Substitutions in a minibinder against a bacterial pyrrolo-quinoline quinone protein

The starting design is an 85-residue minibinder that lies along the strands and loops of its target, a bacterial protein annotated as pyrrolo-quinoline quinone.

Target: MPRPKRTATSLPQRAEREPTATMNTTPPKPMQISDLIFIGIKGSVIALSRATGEQVWVTHLKGWDFVNLEVHDNKLYAMCHGEIFCLDPLTGDGLWHNPLRGFGTGLATLALAGAAPSGNAPALAEERHRAARAAASAA

Starting binder: QRRVDIEYEIEPGDSDRPYRVRYRGARPAASLDGLARVTFRLDRPLDEYSDEEQRELFDAAERALKRDFPEFADSDDYVNRFRPR

Backbone model:
Amino acid sequence: MPRPKRTATSLPQRAEREPTATMNTTPPKPMQISDLIFIGIKGSVIALSRATGEQVWVTHLKGWDFVNLEVHDNKLYAMCHGEIFCLDPLTGDGLWHNPLRGFGTGLATLALAGAAPSGNAPALAEERHRAARAAASAA
Amino acid sequence: QRRVDIEYEIEPGDSDRPYRVRYRGARPAASLDGLARVTFRLDRPLDEYSDEEQRELFDAAERALKRDFPEFADSDDYVNRFRPR
Repeated sequence: MPRPKRTATSLPQRAEREPTATMNTTPPKPMQISDLIFIGIKGSVIALSRATGEQVWVTHLKGWDFVNLEVHDNKLYAMCHGEIFCLDPLTGDGLWHNPLRGFGTGLATLALAGAAPSGNAPALAEERHRAARAAASAA
Repeated sequence: QRRVDIEYEIEPGDSDRPYRVRYRGARPAASLDGLARVTFRLDRPLDEYSDEEQRELFDAAERALKRDFPEFADSDDYVNRFRPR
């Protein structure tokens, strides 16, 4: 069924549902990337406030899969379901996407030239070390 | 081609459906850059839904989007945001 376009018209002008109690008292200063924690989990990227632990945004990428993240230079790169997404770390909006067609959906690692090493991928590093030891033992 | 911002509301369904996804509208985005943004407005923050409820939300949302915008059936050039109303 073709839908050549939908009539414009946005969000209802009614205010969003009442935020949590914390948001009702939110201070006026702008959010910075350093105020956030980023979690890749179950096909989604979640940003939380470092100060309160409250959810700031959630972007669902694909599936229910492991999500590998790297944040560098004001960009958030997320590998999920064999695909890579680039998101705005402050809003969770999508900047670009590459489905990496033809490479399957397995786990992948990220490397960014000029990025400081991430301290936040220990599980992936441990899995690679475990797999390498297992392969060496079997051979 | 112009980036689009699309809005939905998700409501509790009836006995036959866990959720009802109601289209609210779409508008051209302020910027030509970036992926389409699809926002699903929820009764409460996503972390207040159980894992099973979240899976059902994501499935219902995807079905609604691809039914209303068939161009996304073969394209993943969008991201979905789940936010309270």

The binder's fourth strand runs past target Thr59 and His60, and its first helix covers target Trp64. A binder loop meets target Gly94, Trp96 and His97, while two binder arginines pair with target Asp93. All structures and binding effects here come from computation, and none has been measured.

1. Tyr23Asp/Gly25Met/Arg55Ile. Binder Tyr23 rests against target Arg6, Gly25 has no lasting contact, and Arg55 lies against target Trp64. The predicted effect is strongly unfavorable for binding. No reliable pose emerges. Lost packing or a disturbed second strand could be responsible, but the three substitutions cannot be separated.

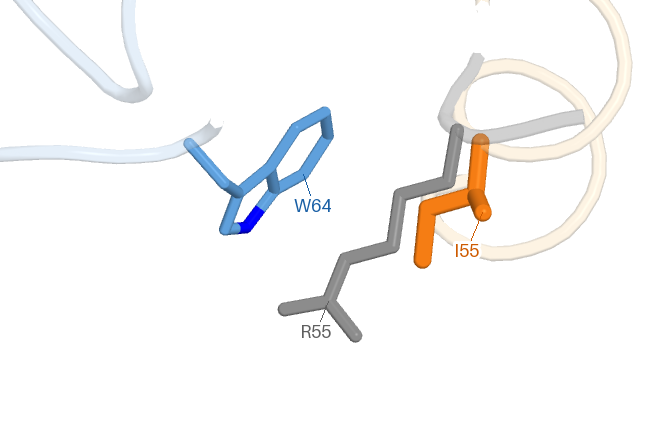
Arg55Ile near target Trp64, with the variant overlaid on the earlier pose, the old side chain gray, the new one orange and target residues blue. Throughout, dashed lines are the polar contacts of just the one model drawn; the text follows the consensus of the predictions, so the two can differ.

2. Arg37Pro. In the binder's third strand, Arg37 forms a salt bridge with target Asp93. Swapped into the running best, the change impairs predicted binding. Proline makes no lasting contact and the binder shifts, its Asp76 trading target Lys62 for Arg101. New hydrogen bonds to target Val58 and Thr91 apparently do not make up for losing the charge pair and putting proline in a strand.

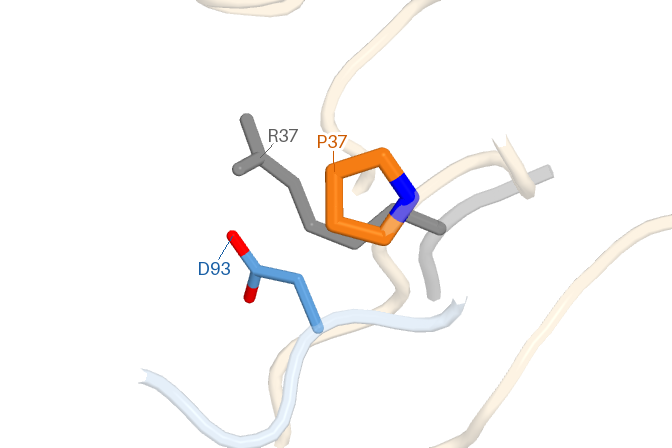
Arg37Pro beside target Asp93.

3. Arg55Asn. This time the helix residue lying against target Trp64 changes alone. The binder ends up binding much worse in the prediction, with no dependable placement. Asparagine may be too short to cover the indole ring, and it is also a poor helix former.

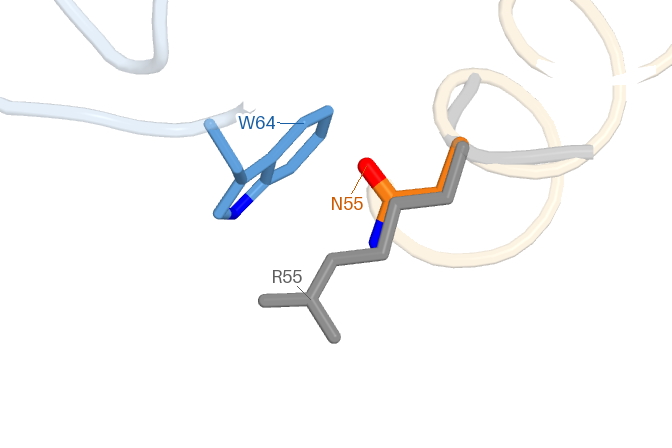
Arg55Asn near target Trp64, with the variant overlaid on the earlier pose.

4. Arg81Ile. Arg81, on the binder's fourth strand, is the other partner of target Asp93. Predicted binding is far down against the running best, and the pose becomes uncertain. Isoleucine suits a strand but offers neither charge nor side-chain hydrogen bonds, which this spot probably needs.

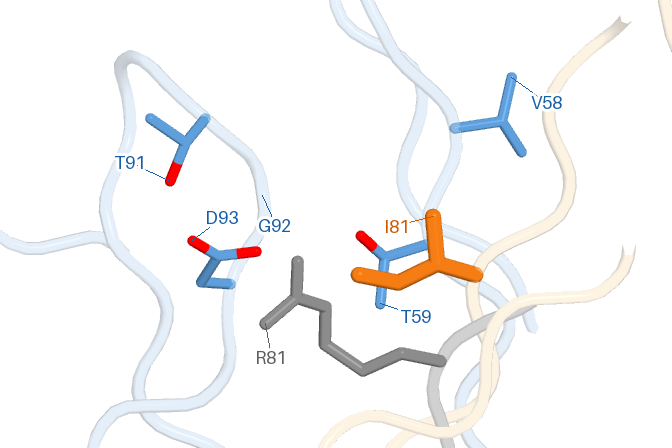
Arg81Ile among target Val58, Thr59, Thr91, Gly92 and Asp93.

5. Leu35Arg/Arg41Gln/Arg55Tyr. Binder Leu35 makes a backbone hydrogen bond with target Gly94 and nestles against Gly94, Trp96 and His97. Binder Arg41 grazes target Glu16, and Arg55 touches target Trp64. The computed effect is very unfavorable, leaving no trustworthy pose. A charge in leucine's snug site is a plausible cause, though either companion could contribute.

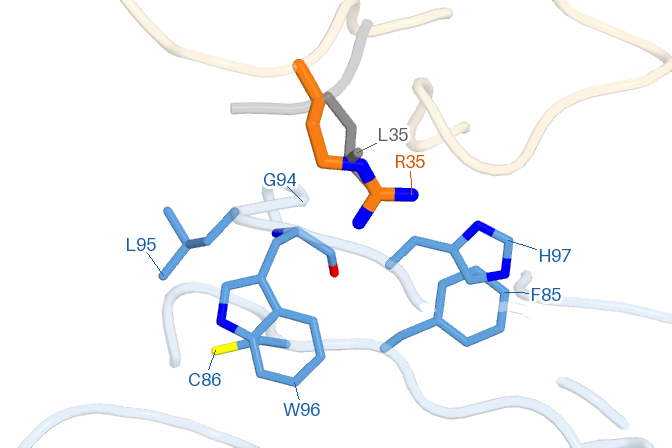
Leu35Arg near target Phe85, Gly94, Trp96 and His97, with the variant overlaid on the earlier pose.

6. Asn80Asp. Binder Asn80 pairs backbone to backbone with target His60. Put into the running best, aspartate severely impairs modelled binding, and no convincing complex forms. The side chains are nearly the same shape, so the likely problem is a negative charge where the two backbones meet and water is scarce.

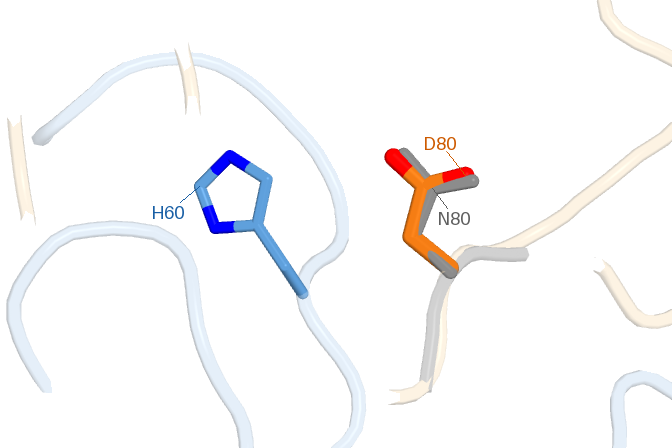
Asn80Asp near target His60, with the variant overlaid on the earlier pose.

7. Gly34Ser/Pro45Met/Asp74Asn. Binder Gly34 brushes target Gly94 and Leu95, Pro45 has no regular partner, and Asp74 just reaches target Arg101. The binder is predicted to end up binding worse. Ser34 keeps the light contacts, Met45 meets target Gln55, and Asn74 loses touch. The pose shifts, with binder Asp76 again leaving target Lys62 for Arg101. These contacts do not single out a cause.

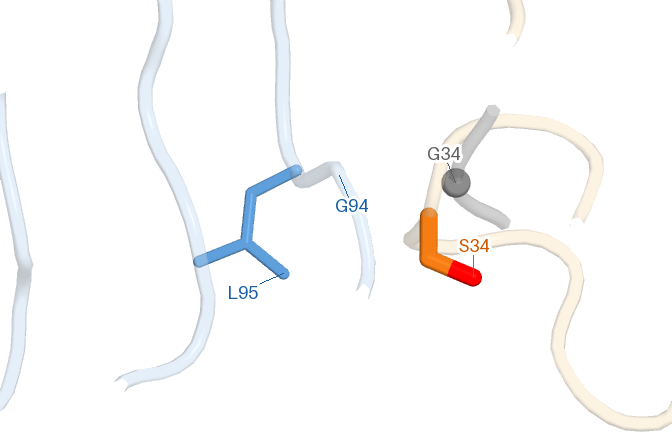
Gly34Ser beside target Gly94 and Leu95.

8. Arg81Glu. This reverses the charge of a binder residue bridged to target Asp93. Computed binding is sharply down from the running best, and the binder finds no settled position. Glutamate would be expected to repel Asp93. Together with the isoleucine result, this suggests a need for arginine's positive, hydrogen-donating tip.

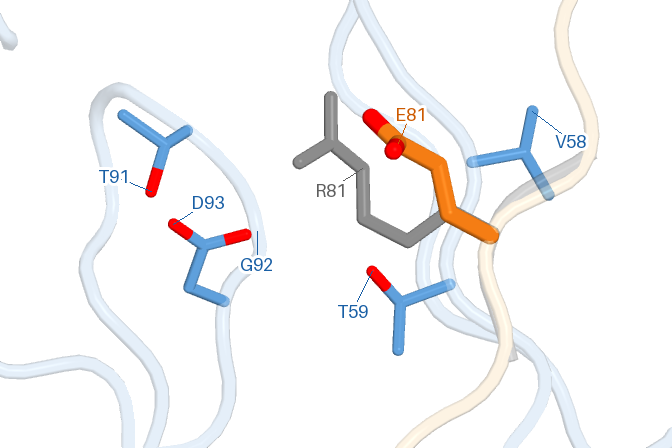
Arg81Glu near target Val58, Thr59, Thr91, Gly92 and Asp93, with the variant overlaid on the earlier pose.

9. Arg37Tyr/Leu46Lys/Gln54Phe. Binder Arg37 pairs with target Asp93, Leu46 leans on target Val58, and Gln54 touches target Trp64. The predicted effect is heavily unfavorable, with no credible pose. The set removes a salt bridge, puts charge at a nonpolar contact and adds bulk beside the tryptophan, any of which might hurt.

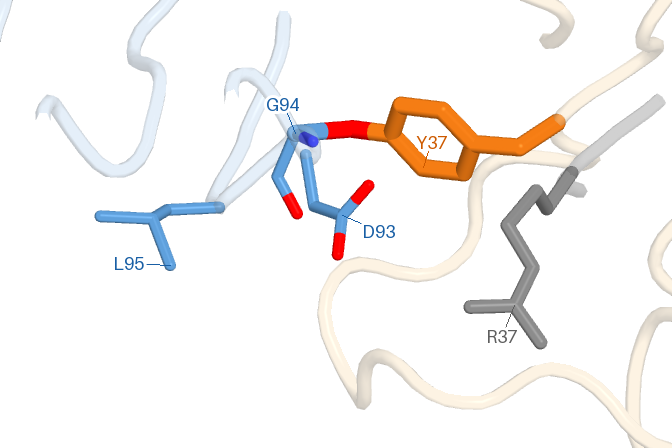
Arg37Tyr beside target Asp93, Gly94 and Leu95.

10. Asn80Ala. The original asparagine holds target His60 through its backbone. Swapped into the running best, alanine boosts predicted binding. Ala80 keeps the hydrogen bond and now also sits against His60. The pose shifts, bringing binder Arg3 into a salt bridge with target Asp93 and binder Asp76 against target Lys62. A small, neutral side chain probably lets the strands fit together without burying a polar group. This variant becomes the running best.

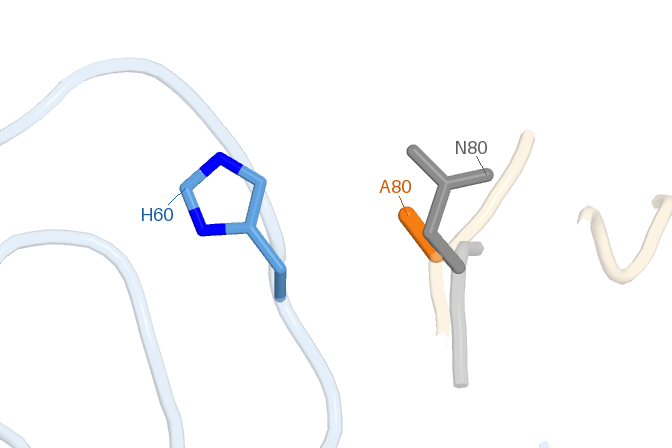
Asn80Ala beside target His60.

11. Phe58Val. From the binder's first helix, Phe58 contacts target His60 and Trp64. The binder ends up with weaker predicted binding. Valine still touches both, but binder Asp51 no longer rests on Trp64. The smaller side chain may leave this patch a little looser in this design.

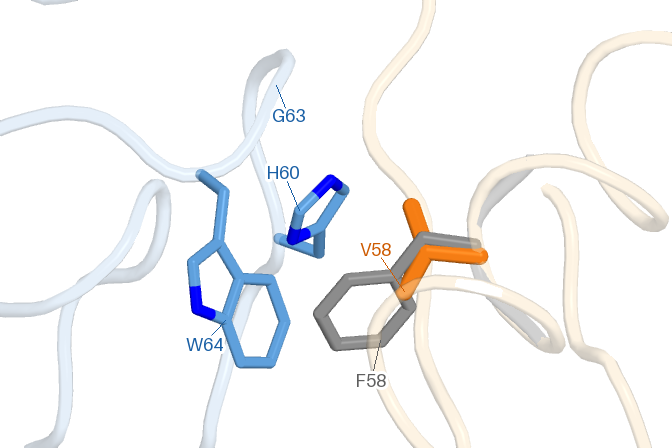
Phe58Val near target His60, Gly63 and Trp64, with the old binder overlaid on the new pose.

12. Gln1Ser/Phe58Tyr/Ala80Leu. Binder Gln1 has no stable contact, Phe58 touches target His60 and Trp64, and Ala80 lies against His60 and bonds to its backbone. Modelled binding is far down relative to the running best. Tyr58 and Leu80 keep those contacts, while binder Leu35 gains target Phe85 and binder Asp51 loses its packing with Trp64. The contacts hardly explain so large a drop, although two larger side chains around His60 might crowd it.

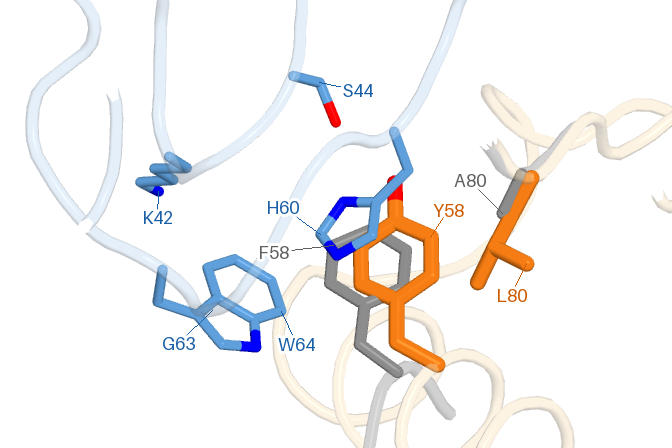
Phe58Tyr and Ala80Leu near target Lys42, Ser44, His60, Gly63 and Trp64.

13. Val21Ala/Lys66Ala/Asp76Gly. Binder Val21 has no steady partner, and Lys66 sits near the like-charged target Lys62. Binder Asp76 touches and forms a salt bridge with that lysine, lies close to target Glu83, and makes a backbone hydrogen bond to target His97. The predicted effect is favorable for binding. Neither alanine makes a lasting contact, and Gly76 keeps only the His97 bond. Removing two like-charge encounters may outweigh the lost salt bridge, though no single substitution can take the credit. All three carry forward into the running best.

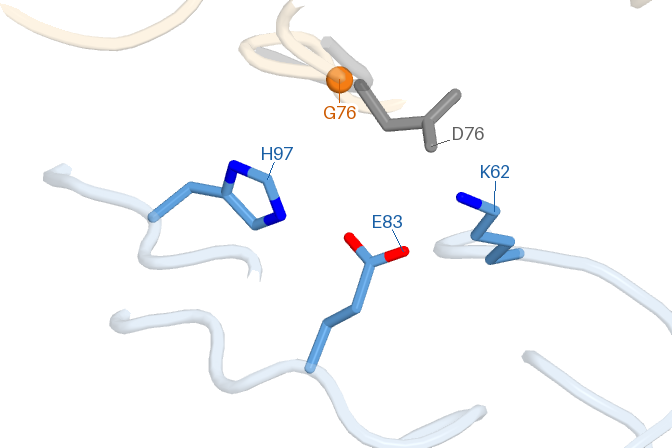
Asp76Gly near target Lys62, Glu83 and His97.

14. Asp33Glu. This binder loop residue has no consistent contact with the target. In the running best, the change does not appreciably alter predicted binding. Glu33 also stays clear, while binder Asp74 gains a salt bridge with target Arg101 and binder Arg3 loses its own with target Asp93. A conservative swap away from the contact surface probably matters little, and it is not kept.

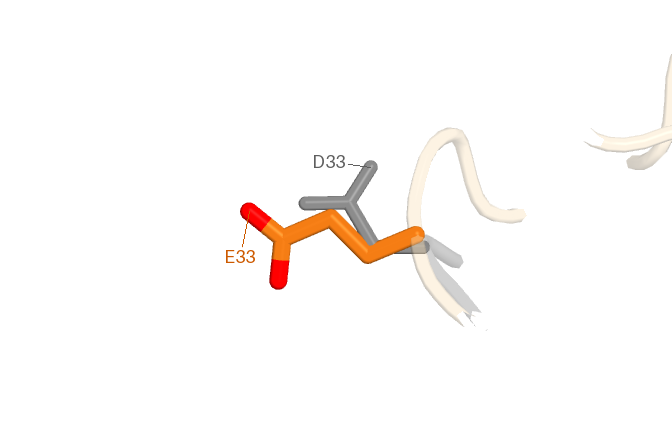
Asp33Glu, with no target residue close enough to draw.

15. Phe58Val. The substitution from step 11 returns on the current design, where Phe58 still contacts target His60 and Trp64. The binder is predicted to bind about as well as before. Valine touches both plus target Gly63, and binder Asp51 again loses its packing with Trp64. The cost of valine thus seems to depend on the surrounding sequence. Phenylalanine stays.

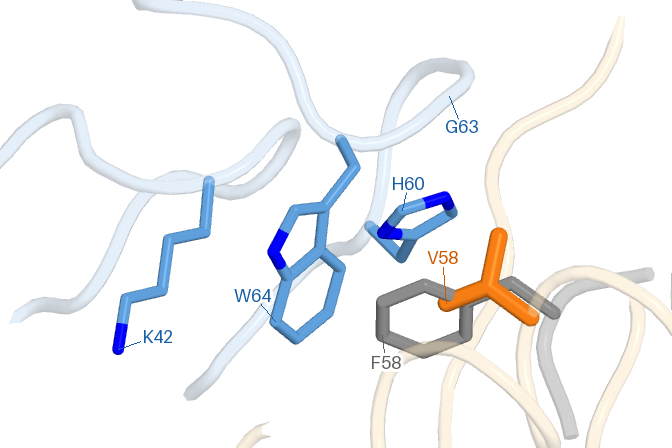
Phe58Val near target Lys42, His60, Gly63 and Trp64.

16. Gln54Phe/Gly76Asp/Val79Ile. Binder Gln54 touches target Trp64, Gly76 makes a backbone hydrogen bond to target His97, and Val79 fits against target Thr59 and Gly94. Predicted binding is far below the running best, with no reliable pose. Earlier designs dock with Asp76, so suspicion falls more on added bulk at 54 or 79, but neither is tested alone.

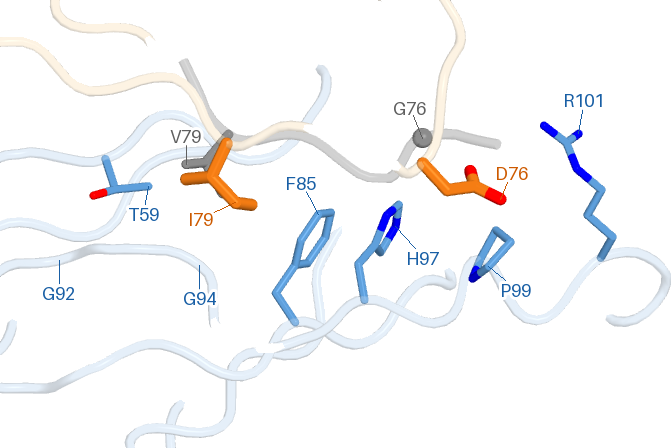
Val79Ile and Gly76Asp near target Thr59, Phe85, Gly94, His97 and Arg101.

17. Arg55Gln. Binder Arg55 still lies along target Trp64. The computed effect is neutral for binding. Glutamine keeps the contact, which suggests that the positive charge is dispensable here. Its greater reach and better helix preference may explain why it is tolerated when asparagine, in the starting design, is not. The running best retains arginine.

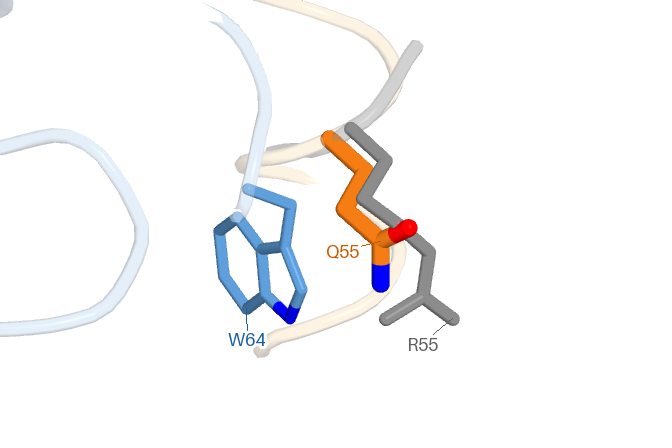
Arg55Gln beside target Trp64.

18. Val79Ala. On the binder's fourth strand, Val79 rests between target Thr59 and Gly94. Swapped into the running best, alanine greatly impairs predicted binding. It only skims Thr59, His60 and Gly94, and binder Arg81 loses a hydrogen bond to the backbone of target Val58. Valine probably fills a small hollow and steadies the strand that presents Arg81.

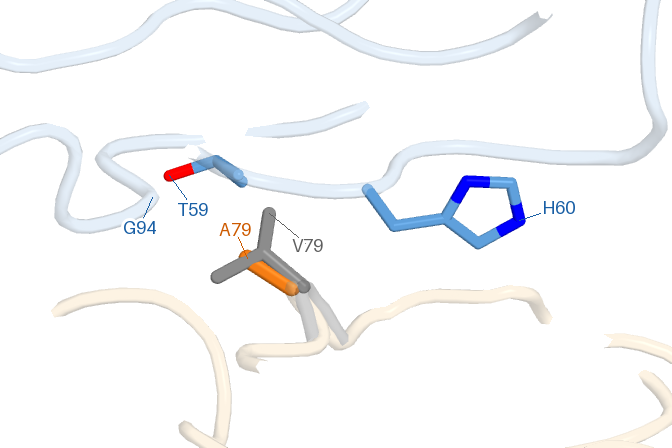
Val79Ala near target Thr59, His60 and Gly94, with the old binder overlaid on the new pose.

The best design overall is the one from step 13, carrying Val21Ala/Lys66Ala/Asp76Gly/Asn80Ala. It is predicted to bind far better than the start, and its interface is modelled with confidence.

Final binder: QRRVDIEYEIEPGDSDRPYRARYRGARPAASLDGLARVTFRLDRPLDEYSDEEQRELFDAAERALARDFPEFADSGDYVARFRPR

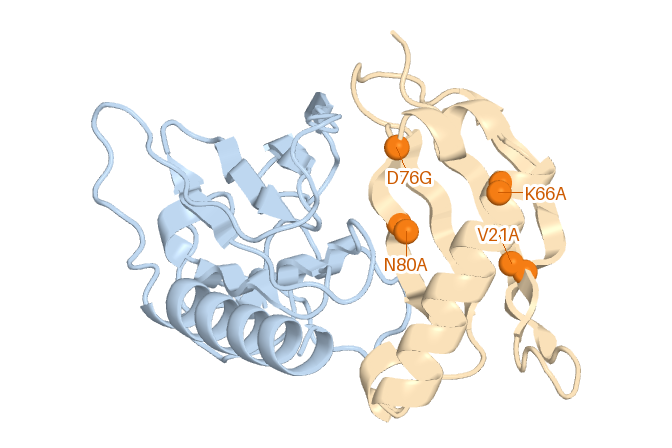
The whole final complex, with the target pale blue, the binder pale orange and side chains that differ from the start as orange spheres.

For this target, the predictions favor a closely fitted fourth strand on the binder. That means valine at 79 against target Thr59 and Gly94, and a small, neutral alanine at 80 against target His60. Arginine at 81 pairs with target Asp93 and hydrogen-bonds to Thr59 and the backbones of Val58, Thr91 and Gly92. Binder Arg37 and Arg3 also pair with Asp93, though Arg3's bridge seems dispensable.

Around target Trp64, the predictions favor a long, unbranched arginine or glutamine at binder position 55 and a nonpolar residue at 58, where phenylalanine is the safer choice. Binder Leu35 and Gln54 look worth keeping, although they are only ever changed alongside other residues. Also on grouped evidence, small neutral residues at binder positions 66 and 76 suit the area near target Lys62 and Glu83.

The predictions argue against negative charge at binder positions 80 or 81, a hydrophobic replacement for Arg81, shrinking Val79, asparagine at 55 and proline at 37. Extra bulk around target His60 and Trp64 also looks risky, though that evidence comes only from combined substitutions.